Reshaping a minibinder against a PTS EIIB domain

Our target is a bacterial PTS EIIB type-4 domain-containing protein, with this sequence: MSLVLIRIDDRLIHGQVTVGWGSFLNPDRILLVSDEIAENEWEKELYQSCVPFNIAVSILSTDETIRVLTEKTFENERVIILVESPSVIVELVKRGASLHQVNIGGMHYRENKKKILPYVYVDEQDIQNFYFLEEHNIELICQDLPQAKKENLSELLIK

We start from this 63-residue minibinder: MTLEELYFKAQMIYGLGEDFLDDYEMMLLADGEDRKEDAEYYGERAEFTLKQMEEYIEEVKKF

Computed backbone of the complex, before any changes:
């Protein structure tokens, strides 16, 4: 499997992913990784119906995702991994996933979170999770659309 | 353009429409909370999304 994008987006599957990144990267599959959604049959069906017919969707738990990555189930596919928060990526890394770059595409405004960018707001837990990922040599790139300016999150966090 | 390709482009227009509404709502919320930089950002994204929708619509109209 070729991981063409590993993206944090708290809106999960929407047009920036399917149209924006989909047209740019030509993925075969989106892996939506969420323990909560993976256990909810109705939610899985909703997300499966939101994607153009030429892109397959798999909604997986973290356990299932580790098995897919280890067993190389989608060996010949171009794959986008999509998660709702940094904590999901941290769990995958703790369980042995080898990742090199993570895209931060959406961590939107919430009261009590610190603004980094208009589309990136963080709390202390998010910051701790980002530091963990950096310690594992994972580059953190903020970019909501393929044509937008790339911004290095590590640099933004020390400002 | 095949019927399958037409259906694909319709799905793209639909998805961009959802993004446009989301960005527009975020712009209105940010403006109402006096978060001016956020409101400008979401307004620019909504405008970009609308432009992408127009491109797909023009392709569909040529069918």
């Amino acid at each position: 499997m070729s991981l063409v994008l590993i993206r944090i987006d708290d809106r999960l599957i929407h047009g920036q992913v399917t149209v924006g990144w989909g047209s740019f990267l030509n993925p075969d599959r989106i892996l939506l990784v969420s323990d909560e959604i993976a256990e909810n049959e109705w939610e899985k069906e909703l997300y499966q119906s939101c994607v153009p017919f030429n892109i397959a969707v798999s909604i997986l738990s973290t356990d299932e995702t580790i098995r897919v990555l280890t067993e190389k189930t989608f060996e010949n596919e171009r794959v986008i991994i999509l998660v709702e928060s940094p904590s999901v990526i941290v769990e995958l890394v703790k369980r042995g996933a080898s990742l090199h770059q993570v895209n931060i595409g959406g961590m939107h405004y919430r009261e009590n979170k610190k603004k980094i960018l208009p589309y990136v707001y963080v709390d202390e837990q998010d910051i701790q999770n980002f530091y963990f990922l950096e310690e594992h040599n994972i580059e953190l790139i903020c970019q909501d659309l393929p044509q937008a300016k790339k911004e290095n999150l590590s640099e933004l966090l020390i400002k | 353009m095949t019927l399958e390709e037409l259906y694909f482009k319709a799905q793209m227009i639909y998805g961009l429409g959802e993004d446009f509404l989301d960005d527009y709502e975020m712009m209105l919320l940010a403006d109402g909370e006096d978060r001016k930089e956020d409101a400008e950002y979401y307004g620019e994204r909504a405008e970009f999304t609308l432009k992408q929708m127009e491109e797909y619509i023009e392709e569909v109209k040529k069918f």

The binder has two helices joined by a loop. The first lies along the target's Arg11, His14 to Val19, and Pro52 to Asn54. The loop and second helix reach the target's His108, Tyr109, Lys115 to Tyr121, and Asp144 to Gln147.

Every structure here, like every gain, loss or unchanged result, comes from computation rather than measurement. Each trial makes one or more swaps in the binder's best design so far, which we call the template.

We begin with Tyr7 to Leu, which is predicted to boost binding. Both side chains, on the first helix, rest against the target's Phe53. An aromatic ring seems unnecessary here, though the shared contact doesn't explain leucine's advantage. Leu7 enters the template.

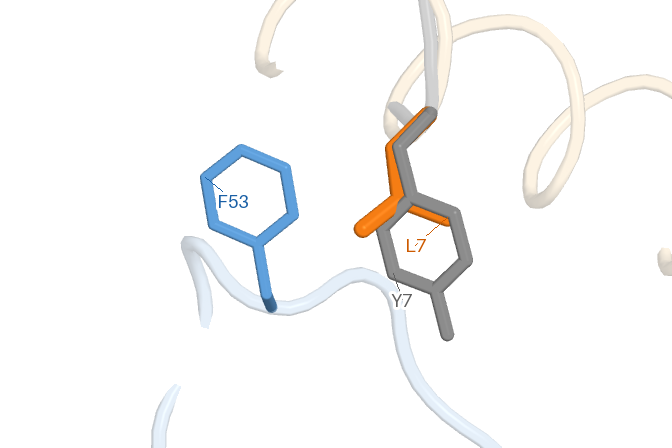
Tyr7 to Leu beside the target's Phe53, with the old side chain gray, the new one orange and target residues blue. Only one of the repeated predictions is pictured each time, with dashes for its possible hydrogen bonds; the discussion ignores those that don't recur across predictions.

Asp38 to Gln, on the second helix, is predicted to diminish binding sharply. The aspartate forms a salt bridge with the target's Lys115, hydrogen-bonds to its Tyr121 and touches its Pro118. With glutamine, no reliable bound arrangement emerges. Losing the charge, adding length, or both may be responsible. Asp38 stays.

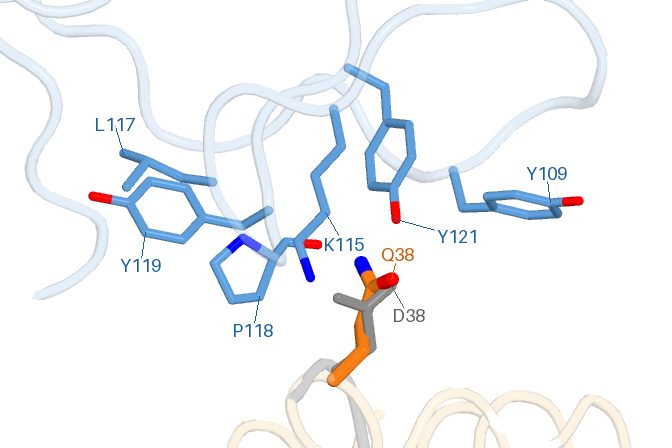
Asp38 to Gln, overlaid on the earlier pose, near the target's Lys115, Pro118 and Tyr121.

Next door, Glu37 to Met is also expected to diminish binding greatly. The glutamate pairs with the same target Lys115 and leans on Pro118, whereas the methionine variant cannot be placed with confidence. That lysine appears to favor having both acids nearby, and we keep Glu37.

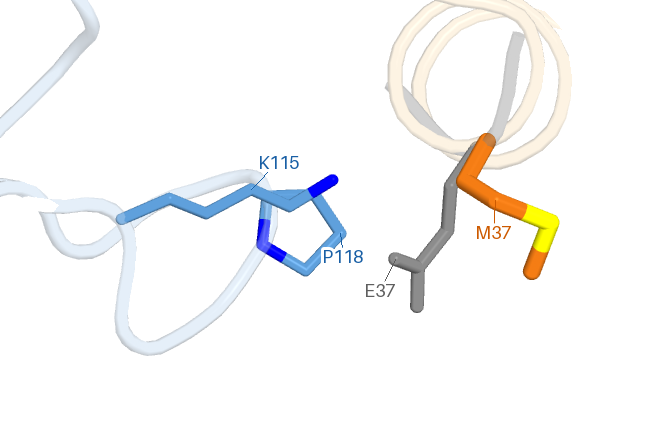
Glu37 to Met, overlaid on the earlier pose, with the target's Lys115 and Pro118.

With Leu7 to Ser, predicted binding is much diminished. Serine loses the hold on the target's Phe53, and the binder's Asp19 loses its hydrogen bond to the target's His14. Unlike tyrosine and leucine, serine is probably too small and polar to cover the ring. Leu7 remains.

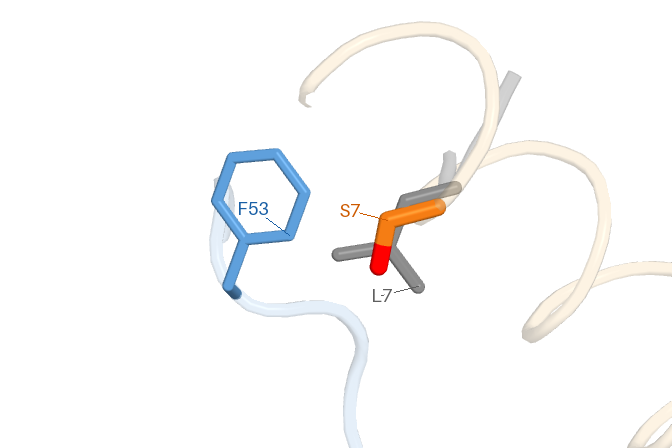
Leu7 to Ser beside the target's Phe53.

The swap Gln52 to Pro is predicted to diminish binding. This second-helix glutamine only grazes the target's Val19, and proline makes no lasting contact. Farther off, the binder's Leu7 slips from the target's Phe53. Proline disrupts helices, so the cost may come through the backbone. The template is unchanged.

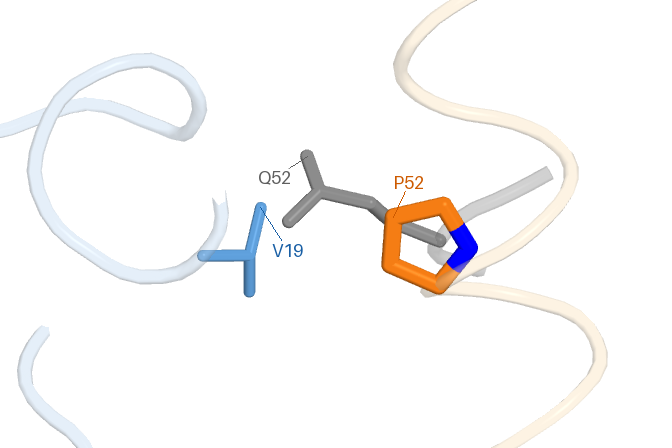
Gln52 to Pro near the target's Val19, with the old binder overlaid on the new pose.

For Met12 to Glu, on the first helix, the prediction is a boost in binding. Methionine touches the target's Val19 and Pro52, and glutamate keeps only Val19. Meanwhile, the binder's Thr49 and Gln52 gain hydrogen bonds to the target's Gln16, and the binder's Tyr56 settles against Val19. The benefit may therefore come from a better-seated second helix. Glu12 is carried forward.

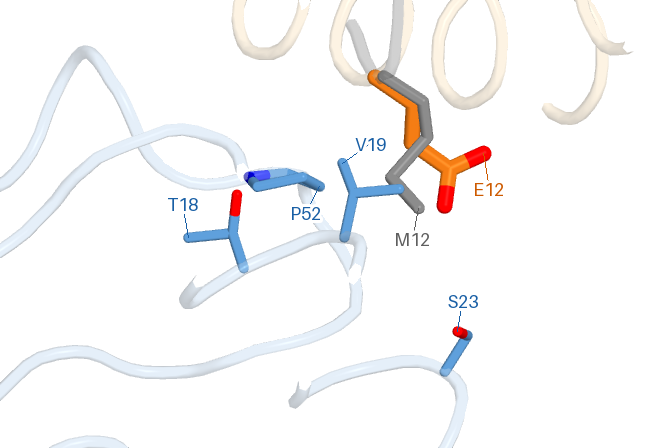
Met12 to Glu, with the target's Thr18, Val19, Ser23 and Pro52.

One turn along, Leu16 to Met is predicted to diminish binding severely. Leucine sits against the target's Val19, while methionine leaves the binder's placement uncertain. Both are hydrophobic, so leucine's compact, branched shape may be what counts. We retain it.

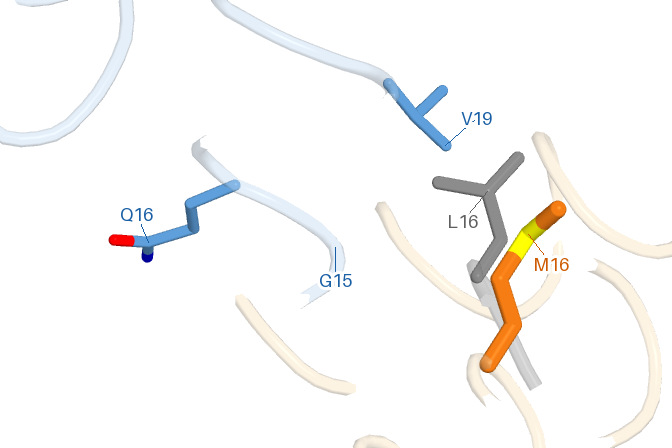
Leu16 to Met near the target's Gly15, Gln16 and Val19.

Tyr41 to His, on the second helix, boosts predicted binding. Like tyrosine, histidine lies against the target's Pro118 and Tyr119 and hydrogen-bonds to its Asp144, though it no longer packs against that aspartate. The binder's Arg45 also gains a hydrogen bond to the target's His108. The smaller ring may fit more comfortably, and His41 joins the template.

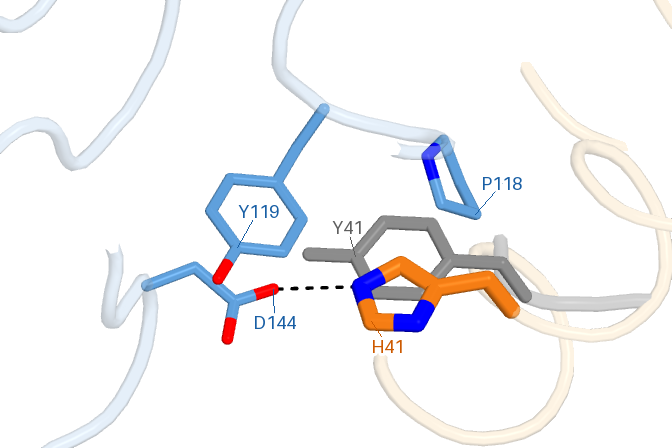
Tyr41 to His, with the target's Pro118, Tyr119 and Asp144.

In the loop, Arg35 to Ser is computed to diminish binding heavily. Arginine lies against the target's Tyr109, but serine merely brushes its Lys115. The binder's Met26 and Asp38 also lose their packing against the target's His108 and Tyr121, respectively. Arginine's long reach plausibly steadies this end of the interface, and it stays.

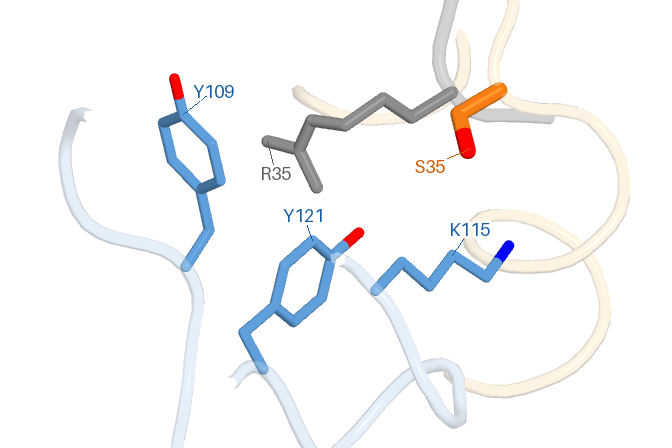
Arg35 to Ser, with the target's Tyr109, Lys115 and Tyr121.

Gln52 to Met is expected to diminish binding. By now the glutamine hydrogen-bonds to the target's Gln16, and methionine trades that bond for contact with the target's Val19. The binder's Gln11 also comes away from the target's Pro52. A polar side chain that tolerates a helix seems to suit this position, so Gln52 is kept.

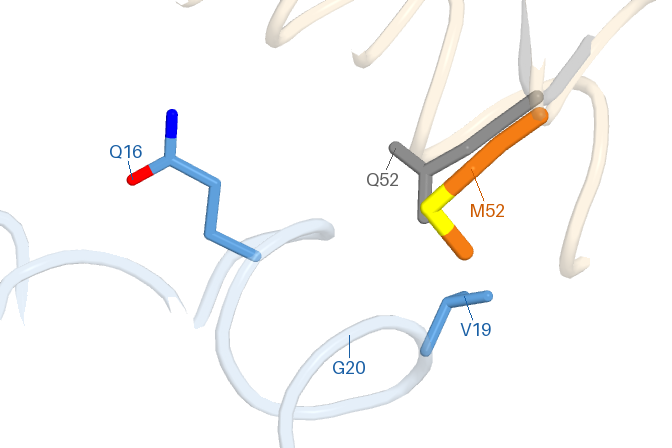
Gln52 to Met near the target's Gln16, Val19 and Gly20.

Changing Asp19 to Tyr, on the first helix, is predicted to diminish binding by a wide margin. Aspartate hydrogen-bonds to the target's His14 and to the backbone of its Gly15 and Gln16. Of those bonds, tyrosine keeps only the one to Gly15, and the binder's Gln11 and Glu12 lose contacts too. A bulky, neutral ring seems a poor substitute for a small carboxylate. Asp19 remains.

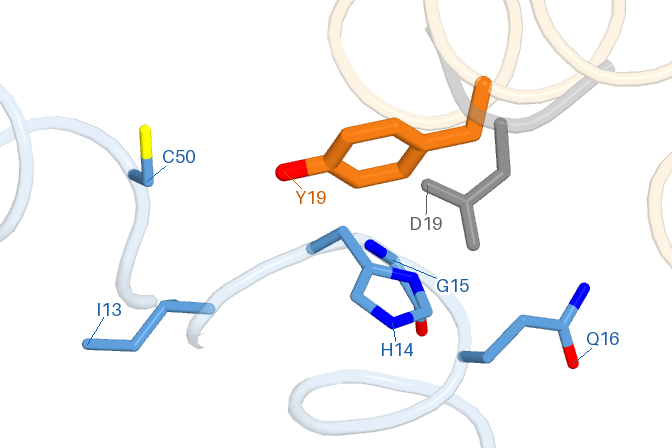
Asp19 to Tyr, with the target's His14, Gly15 and Gln16.

Glu4 to Lys leaves predicted binding about the same. Near the start of the first helix, glutamate only skims the target's Phe53, and lysine has no consistent partner. Charge apparently matters little at this edge. The template keeps Glu4.

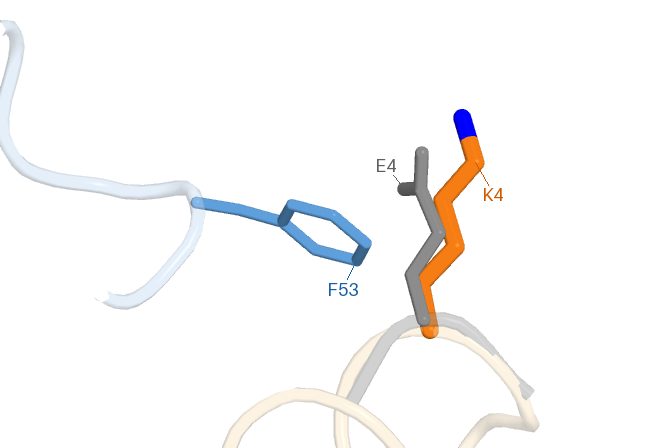
Glu4 to Lys near the target's Phe53.

When we swap His41 to Asn, predicted binding diminishes steeply. Histidine's contacts with the target's Pro118, Tyr119 and Asp144 give way to a complex that cannot be modelled with confidence. Asparagine can form hydrogen bonds, but it lacks the ring that tyrosine and histidine share, which suggests that a flat packing surface matters. His41 stays.

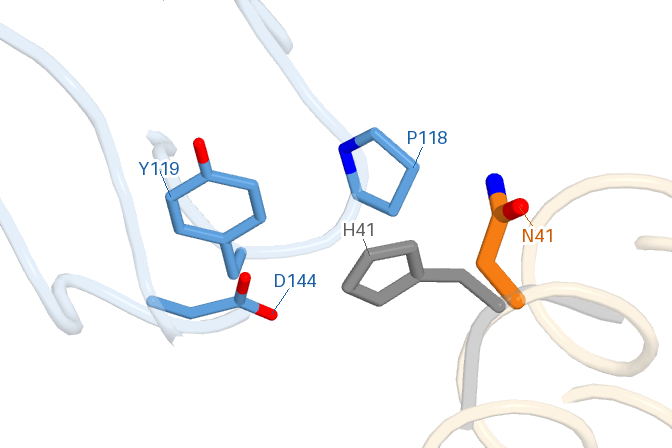
His41 to Asn, overlaid on the earlier pose, with the target's Pro118, Tyr119 and Asp144.

The next trial combines Glu4 to Lys, Phe8 to Leu, Tyr24 to Ile and Met26 to Arg, and together they are predicted to boost binding. All lie on the first helix. Leu8 keeps phenylalanine's contacts with the target's Phe53 and Asn54 and adds its Pro52. Lys4 just grazes Phe53, and neither residue at position 24 steadily touches the target.

Like methionine, the binder's Arg26 rests on the target's His108, but it brings a positive charge close to the target's Arg11. That arginine loses its salt bridge with the binder's Asp23 and gains contact with the binder's Asp22, while the binder's Arg45 no longer crowds it with like charge. No single swap can take the credit, and Lys4 alone made little difference. All four enter the template.

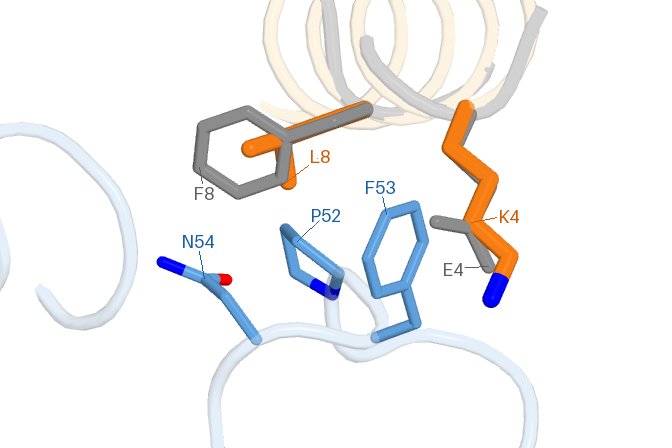
Phe8 to Leu and Glu4 to Lys, with the target's Pro52, Phe53 and Asn54.

Asp19 to Asn is predicted to diminish binding substantially. Asparagine preserves the hydrogen bonds to the target's His14 and backbone, but loses the salt bridge that aspartate now makes with the target's Arg11. The binder's Asp22 leaves that arginine as well. Taken with the tyrosine result, this suggests that the negative charge itself matters. We keep Asp19.

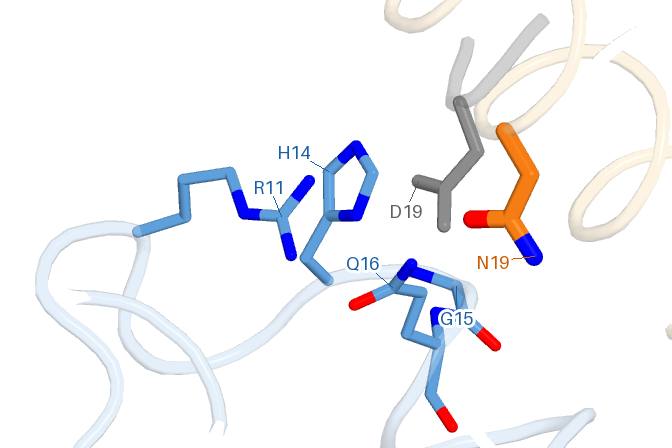
Asp19 to Asn, with the target's Arg11, His14, Gly15 and Gln16.

With Phe48 to Val, on the second helix, predicted binding is essentially unchanged. Phenylalanine touches the target's Leu145 and Gln147, and valine only Leu145, so the extra contact seems to add little. Phe48 is retained.

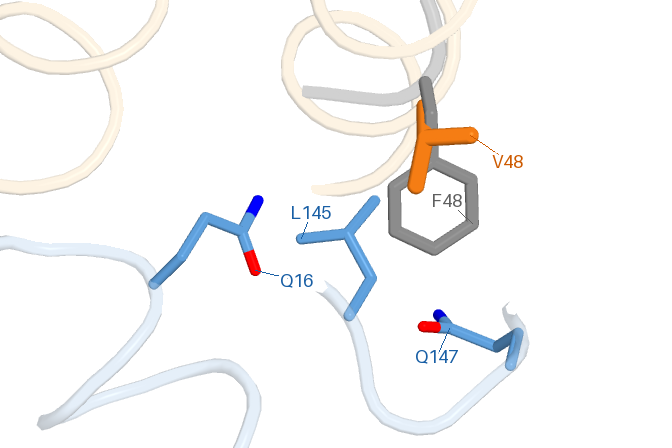
Phe48 to Val, with the target's Gln16, Leu145 and Gln147.

The best design overall carries Lys4, Leu7, Leu8, Glu12, Ile24, Arg26 and His41. It is predicted to bind far better than the start, with a confidently modelled interface. Its sequence is: MTLKELLLKAQEIYGLGEDFLDDIERMLLADGEDRKEDAEHYGERAEFTLKQMEEYIEEVKKF

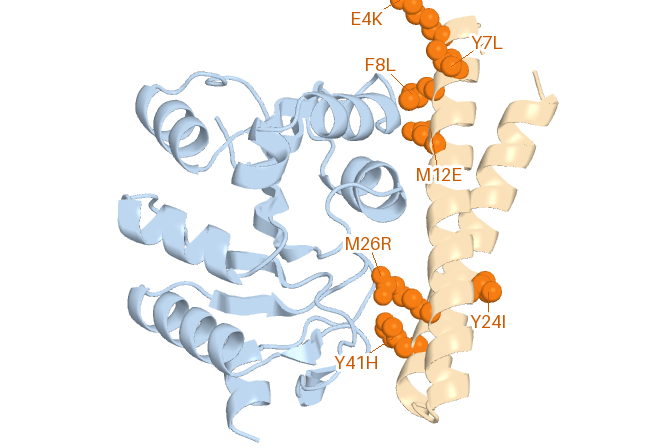
The final complex, with the target pale blue, the binder pale orange and side chains that differ from the start as orange spheres.

So what does this target want? On the binder's first helix, the predictions favor leucine at 7 and 16, covering the target's Phe53 and Val19, and aspartate at 19, meeting the target's Arg11, His14 and nearby backbone. Glutamate is preferred to methionine at 12, while leucine at 8 is supported only as part of a group.

Across the loop and second helix, they favor arginine at 35 against the target's Tyr109, and acids at 37 and 38 for its Lys115. Position 41 does best with a polar ring, especially histidine, beside the target's Pro118, Tyr119 and Asp144, and position 52 with glutamine facing the target's Gln16. Positions 4 and 48 look more forgiving.

The predictions advise against neutralizing the acids at 19, 37 or 38, shrinking 7 or 35 to serine, removing the ring at 41, putting proline or methionine at 52, and treating methionine as a stand-in for leucine at 16.